Q: The target is an RloB-like protein from the FCB group, with this sequence: MSMAKQRLESPRRKMKPVFLVFCEGETEETYLDHLKQAYRSPIKIIPKVEGGDISQRLIDARRRELKISKNDKVLVFLMYDMDVPEVNARLERCRAFKLLSNPSIELWFLLHGKGCVSNITTDEAFDELVKLENCWNEYEKAALTETQKSYLWNNRLAAVERARKLQKFCNPSSGVYNLILALEKSIR

The starting minibinder is: MEALRAKAEQEYAAVKADRLEENPDFAVEEFMFFYADQYPASEKEKRAELRKVIREVVAEKRQ

Here is the predicted structure of the unmutated complex.
Amino acid sequence: MSMAKQRLESPRRKMKPVFLVFCEGETEETYLDHLKQAYRSPIKIIPKVEGGDISQRLIDARRRELKISKNDKVLVFLMYDMDVPEVNARLERCRAFKLLSNPSIELWFLLHGKGCVSNITTDEAFDELVKLENCWNEYEKAALTETQKSYLWNNRLAAVERARKLQKFCNPSSGVYNLILALEKSIR
Amino acid sequence: MEALRAKAEQEYAAVKADRLEENPDFAVEEFMFFYADQYPASEKEKRAELRKVIREVVAEKRQ
């Protein structure tokens, strides 16, 4: 329904705002869907399976397919883990805001409940997350329970404060807090 | 236009310098996304002028 309305909109009338978010995996997609519902925000999610390998060419192609012009009201984000150097180089070349988590998005979830300043592997971040609170004990990739979503919602600003103190792109870090800041600004 | 320049200076005073250094073109587009509604897409010259103004502010803040 919302996709059809976007395709039918005249460029000469009101432009629909769009947060266009390319993401690496199903966990990011599930998280983005949570944010879309919680903020009631016009997030368009482009998962890796549908979009292929990230590149400026892919971003431009998807904008064309969605009939999104340079003059439309669009912000483009890339939500990716920083565990593959080849992908990191490709992301750097893109004209989009990087929401990169080092080592992974589980670090971003962990920051909702506690700080992290020491180097941490993807597996360690997962293990720390499952021990964070009772609602995280049964955390599984690509799946967020309603209780876990409520936890992320209630603690999102605390996560922003913890993440912004970390050195960008280093382990540990997450740039995902920048999407939260944009979404908070958009609901005013 | 002067009010929007002042808004940009306010916004980028609060944004950490590393965000501006990472992608200054994105900073311009983010500002346009949130604050340029008074210049709809049909006002291409005004939007281009605004982008130029914002780019100047971003360049000043990167120093």

A: All structures and binding changes here are computational predictions, not measurements.

Q: What do E29->Q, E30->D and F33->L, in the binder's third helix, do to the starting design?

A: They are predicted to diminish binding sharply, so the starting design remains the running best. Before the change, E29 grazes target L75, E30 rests against it, and F33 nestles among target P17, F19, K73, V74 and L75, with a backbone hydrogen bond to K73. The variant has no reliable placement. Leucine may fill that largely hydrophobic site poorly, but the three mutations cannot be separated.

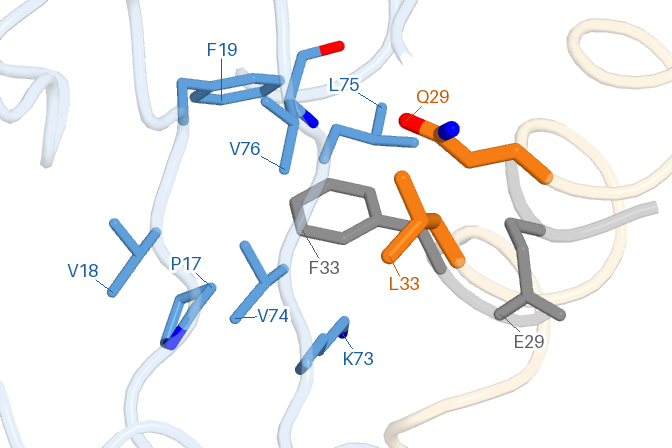
F33->L and E29->Q overlaid on the earlier pose near target F19, K73 and L75, with old side chains gray, new ones orange and target residues blue. Throughout, dashed lines are the polar contacts of just the one model drawn; only those that persist from model to model count as bonds in the text.

Q: What about E30->L alone, in the same helix?

A: This is predicted to improve binding, and it becomes the running best. Position 30 moves from target L75 to A182 as the binder shifts. Binder F26 exchanges target L75 for N178, E29 reaches target F97, and F33 adds target I43. Leucine probably suits these nonpolar surroundings better than a charged carboxylate.

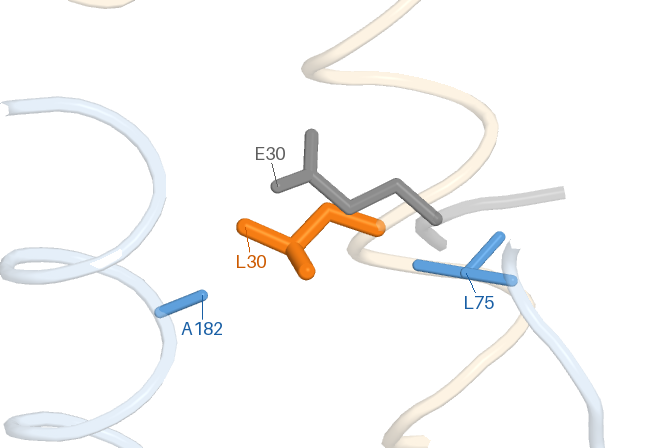
E30->L with target L75 and A182.

Q: How does a step combining D18->Q in helix 2 with D25->Y and D37->F in helix 3 fare?

A: The predicted effect is strongly negative. In the running best, D18 forms a salt bridge with target R164 and D37 with target K73, while D25 only brushes target F97. Neutral replacements cannot keep either charge pair, which may be why the model finds no dependable arrangement for the variant.

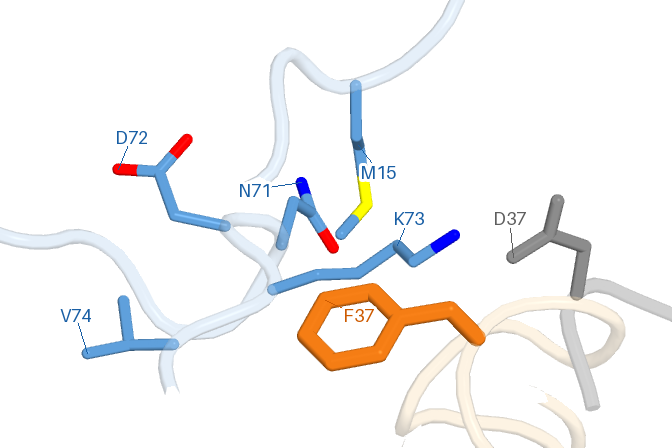
D37->F overlaid on the earlier pose near target M15, N71 and K73.

Q: And E22->W in helix 2 with Y35->F in helix 3?

A: The pair is predicted to impair binding. E22 hydrogen-bonds to target Y177, and Y35 lies against target K185. The mutations remove a carboxylate and a hydroxyl, but the variant's position is too uncertain to show which matters.

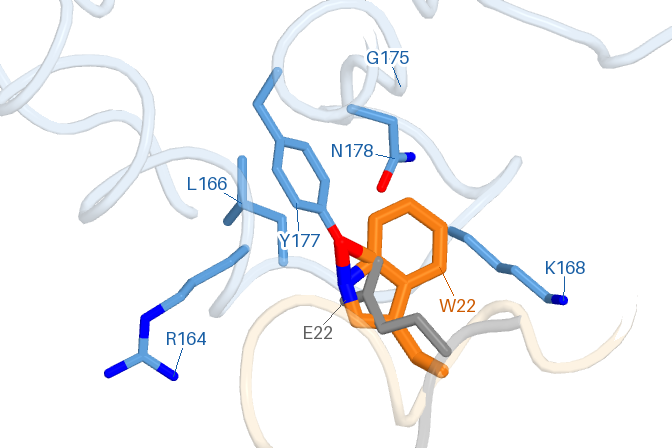
E22->W near target K168, Y177 and N178.

Q: What if E22->W comes with E29->D in helix 3?

A: That is predicted to destabilize the complex. The hydrogen bond from position 22 to target Y177 goes, and the tryptophan finds no lasting partner. The shorter D29 leaves target F97 and only skims L75. Either loss could contribute.

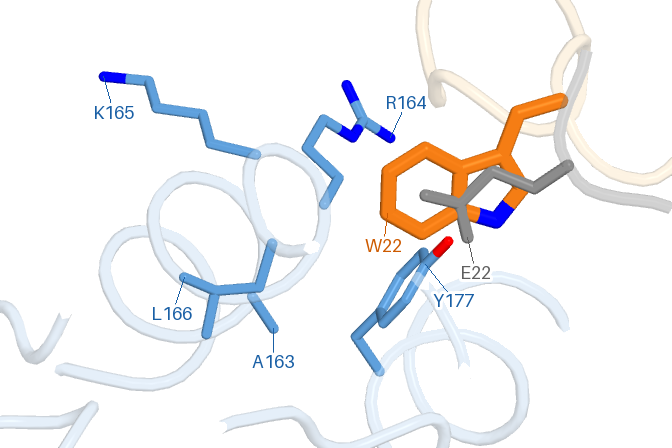
E22->W near target R164, L166 and Y177.

Q: What happens when E22->W is paired with K46->L in helix 4?

A: This step is predicted to boost binding, and both mutations join E30->L in the running best. Position 22 trades its bond to target Y177 for packing and a backbone hydrogen bond with target K168. An indole ring can lie well along a lysine's hydrocarbon stem. Position 46 makes no consistent target contact as either residue, so any contribution from it is presumably indirect. Given the earlier pairings, tryptophan cannot take the credit alone.

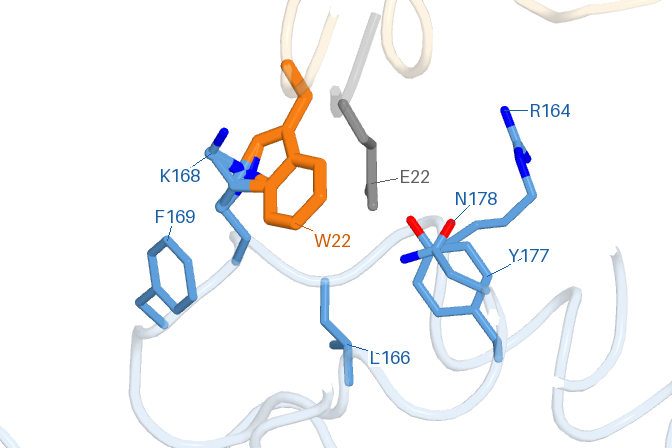
E22->W with target K168, Y177 and N178.

Q: How do E29->Q, Y35->D and Q38->M, all in helix 3, compare with that design?

A: They are predicted to be very damaging. Position 29 slips from target F97 to a faint touch on L75. D35 forms a salt bridge with target K185, replacing the tyrosine's packing and hydrogen bond, and position 38 stays clear of the target. The binder shifts, its K7 nears the like-charged target K185, and W22 loses its backbone bond to target K168. The new salt bridge apparently cannot offset all this.

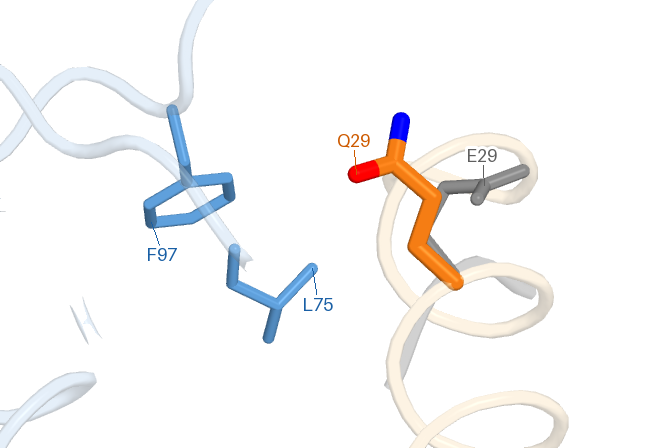
E29->Q with target L75 and F97.

Q: What comes of R19->M in helix 2 plus F26->S in helix 3?

A: Binding is predicted to diminish greatly. R19 leans on target L181, whereas M19 merely grazes target K168 and N178. F26 contacts target F77, F97 and N178, but serine keeps only F97. Binder L30 gains target F97, while D18 loses its salt bridge to target R164. A small polar side chain probably leaves this aromatic patch poorly covered, though neither mutation is isolated.

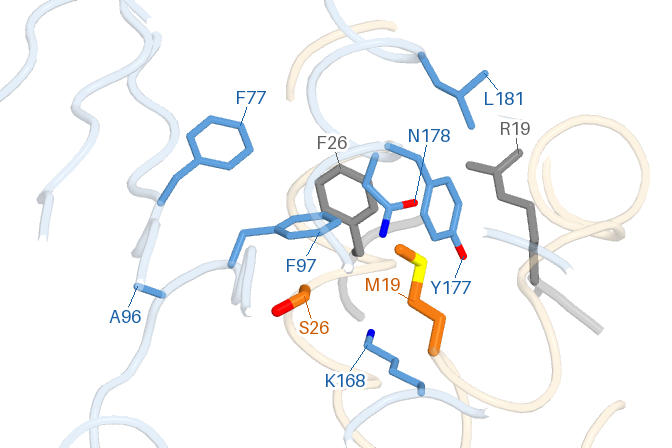
F26->S and R19->M with target F77, F97, N178 and L181.

Q: What does E29->D do by itself?

A: Its predicted effect is negative. Glutamate lies against target F97, while aspartate has just a glancing contact with target L75. The charge is unchanged, so in this design the shorter reach is a plausible cause.

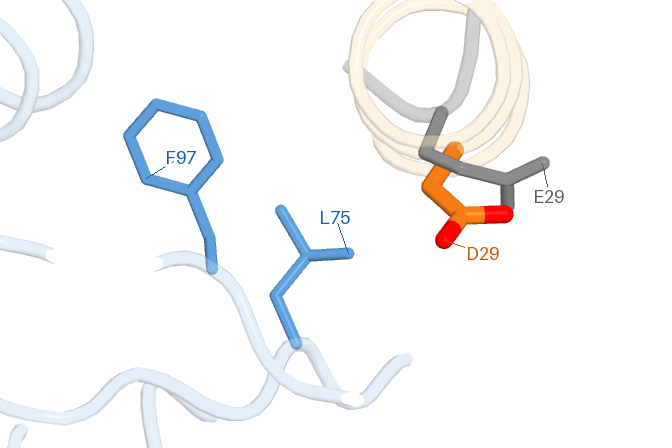
E29->D with target L75 and F97.

Q: How about K16->P in the loop before helix 2, with F26->Y and E29->M in helix 3?

A: The combination is predicted to impair binding. Proline removes K16's contact with target R164, both the packing and the like-charge pairing. Y26 keeps target F97 and N178 and hydrogen-bonds to the N178 backbone, but gives up F77. M29 adds target L75 to F97, binder N23 gains F97, and F34 gains a backbone bond to target K73. With these gains, the contacts offer no clear explanation. Losing F77 or constraining the loop may be costly.

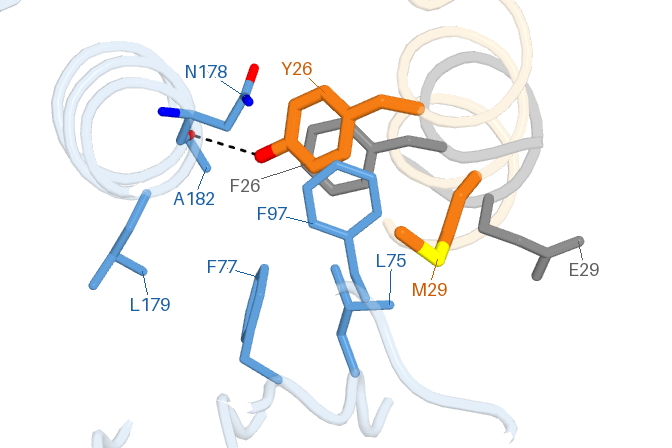
F26->Y and E29->M with target L75, F77, F97 and N178.

Q: What is the outcome of R19->K in helix 2 with F33->L and D37->Y in helix 3?

A: They are predicted to destabilize the complex severely, and no trustworthy placement emerges. The step disturbs R19's contact with target L181, F33's broad seat around target F19, I43 and L75, and D37's salt bridge to target K73. Both variants containing L33 fare badly, which suggests the ring matters without proving it.

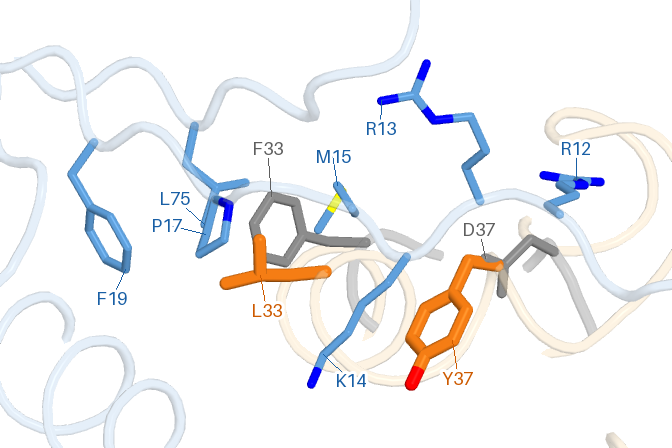
F33->L and D37->Y near target M15, P17, F19 and L75.

Q: And the single mutation F34->V in helix 3?

A: It is predicted to be highly damaging. F34 spans target I43, K185 and S186, and with valine the model cannot place the binder with confidence. Valine is also hydrophobic, so the ring's size and reach probably count. Its branched shape is also less suited to a helix.

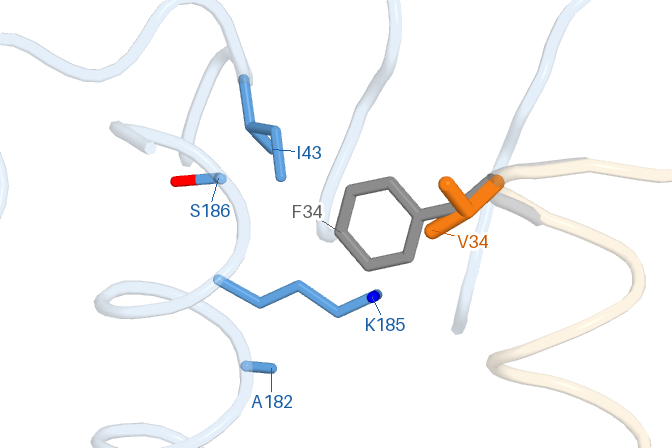
F34->V overlaid on the earlier pose near target I43, K185 and S186.

Q: What follows from E11->R in helix 1 and F26->L in helix 3?

A: A large drop in binding is predicted. L26 retains the phenylalanine's partners, target F77, F97 and N178. At position 11, however, a salt bridge to target K185 becomes a meeting of positive charges, and binder F34 and Y35 both lose hold of that lysine. The charge reversal looks the likelier cause, although it is not tried alone.

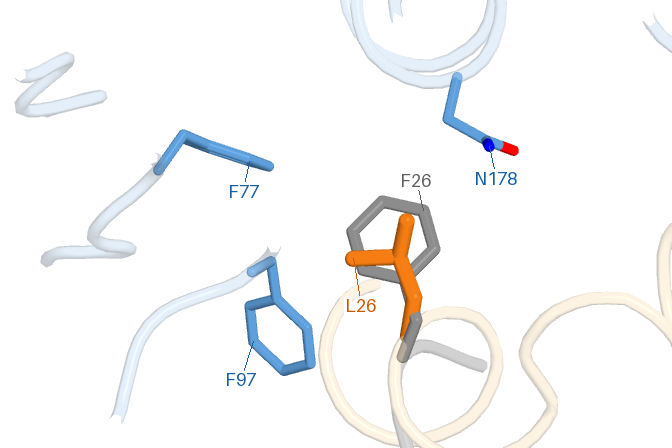
F26->L with target F77, F97 and N178.

Q: What about Y35->F and Q38->N in helix 3, with P40->S in the following loop?

A: This step is predicted to impair binding substantially. Without its hydroxyl, position 35 cannot hydrogen-bond to target K185 and hardly reaches it. Positions 38 and 40 have no stable target contact before or after. The binder moves, K16 parts from target R164, and W22 loses its backbone bond to target K168. The hydroxyl may help anchor the binder, though removing proline could also loosen the loop.

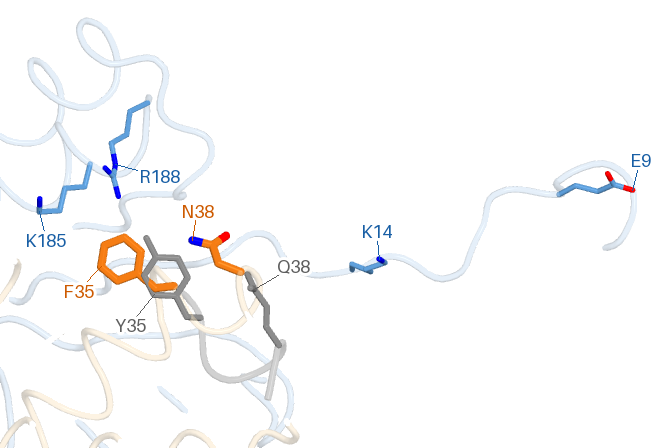
Y35->F and Q38->N near target K14, K185 and R188.

Q: How does D37->I in helix 3 do alone?

A: The predicted effect is heavily negative. The salt bridge to target K73 gives way to a marginal touch. The binder shifts, and its K16 and D18 lose their contacts with target R164. Since only one residue changes, the charge pair at position 37 plausibly helps set the whole orientation.

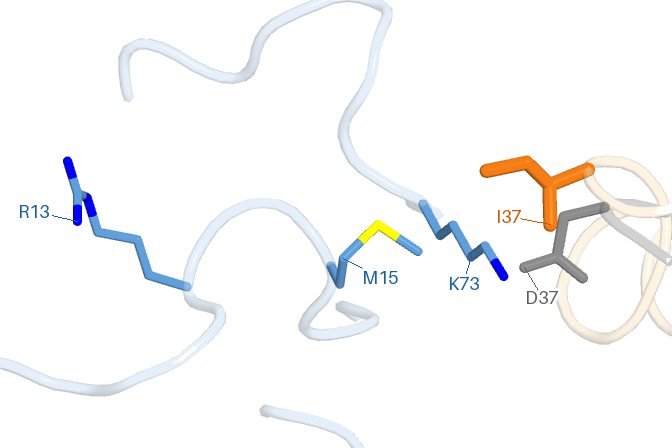
D37->I with target R13, M15 and K73.

Q: What do R19->V in helix 2, E29->D in helix 3 and R47->K in helix 4 do together?

A: They are predicted to boost binding greatly, and all three enter the running best. V19 sits against target L181 as arginine does, D29 this time keeps target F97, and position 47 has no persistent target contact either way. The partners are unchanged, so they do not explain the gain. Valine may match L181 better while removing a positive charge near target R164 and K168. That remains an inference, and the result for E29->D alone shows that context matters.

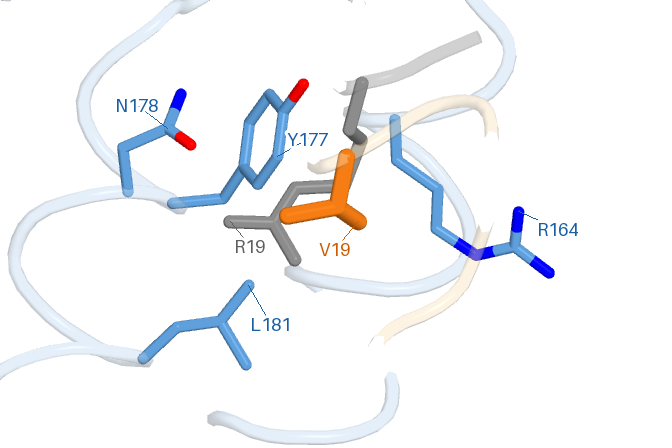
R19->V with target R164, Y177, N178 and L181.

Q: How does that design respond to N23->Q, in the loop before helix 3, and D37->W within that helix?

A: Binding is predicted to diminish steeply. Position 23 goes from brushing target F97 and K168 to resting on Y177 and N178. W37 abandons the salt bridge with target K73 to lie against P17, P42, I43 and S186. As the binder shifts, F34 gains target A182, but V19 loses target L181 and K16 loses R164. The added packing seems not to make up for the lost charge pair and the displacement.

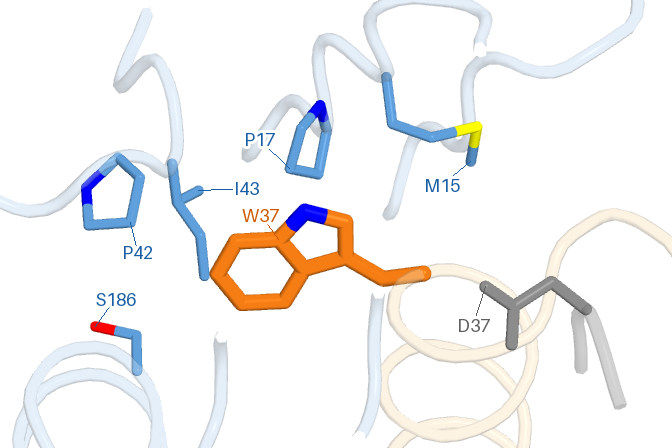
D37->W near target P17, P42, I43 and S186, with the old binder overlaid on the new pose.

Q: And E11->K in helix 1 with L30->A in helix 3?

A: These are predicted to destabilize the complex considerably. Position 11 loses its salt bridge to target K185, position 30 loses target A182, and neither new residue finds a regular partner. The binder shifts, with D18 switching its salt bridge from target R164 to K185. Lysine probably has the wrong charge and alanine too little bulk, but their shares are unknown.

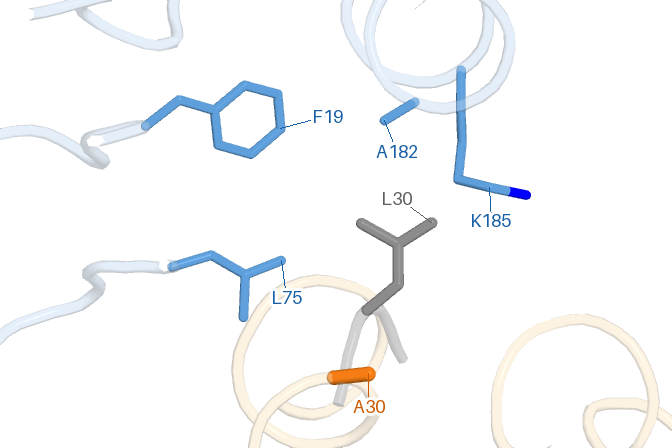
L30->A with target F19, L75, A182 and K185.

Q: Which design is best overall?

A: The one carrying R19->V, E22->W, E29->D, E30->L, K46->L and R47->K. It is predicted to bind far better than the starting design, with a confidently modelled interface.

Its sequence is: MEALRAKAEQEYAAVKADVLEWNPDFAVDLFMFFYADQYPASEKELKAELRKVIREVVAEKRQ

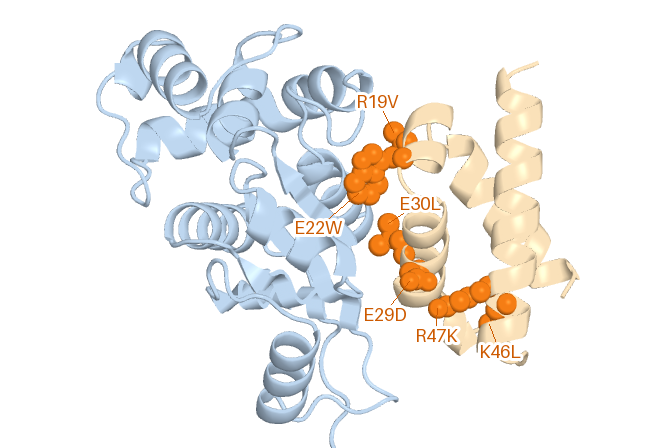
The whole final complex, with the target pale blue, the binder pale orange and side chains that differ from the start as orange spheres.

Q: What does this target want from a binder?

A: The predictions favor a large hydrophobic face on helix 3. Binder F26 covers target F77 and F97, L30 meets A182, F33 fills the site around P17, F19, I43 and L75, and F34 spans I43, K185 and S186. Single mutations support leucine over glutamate at 30 and phenylalanine over valine at 34.

Around that face, they favor acidic partners for the target's basic residues: binder E11 for K185, D18 for R164 and D37 for K73, with Y35 also hydrogen-bonding to K185. In helix 2, V19 against target L181 and W22 against target K168 belong to the best design, as does D29 in helix 3, but each helps only as part of a combination.

The predictions argue against shrinking the aromatic residues, putting a positive charge at 11, removing the hydroxyl at 35, or trading the acid at 37 for hydrophobic bulk. Of these, only the warnings at 34 and 37 rest on isolated mutations.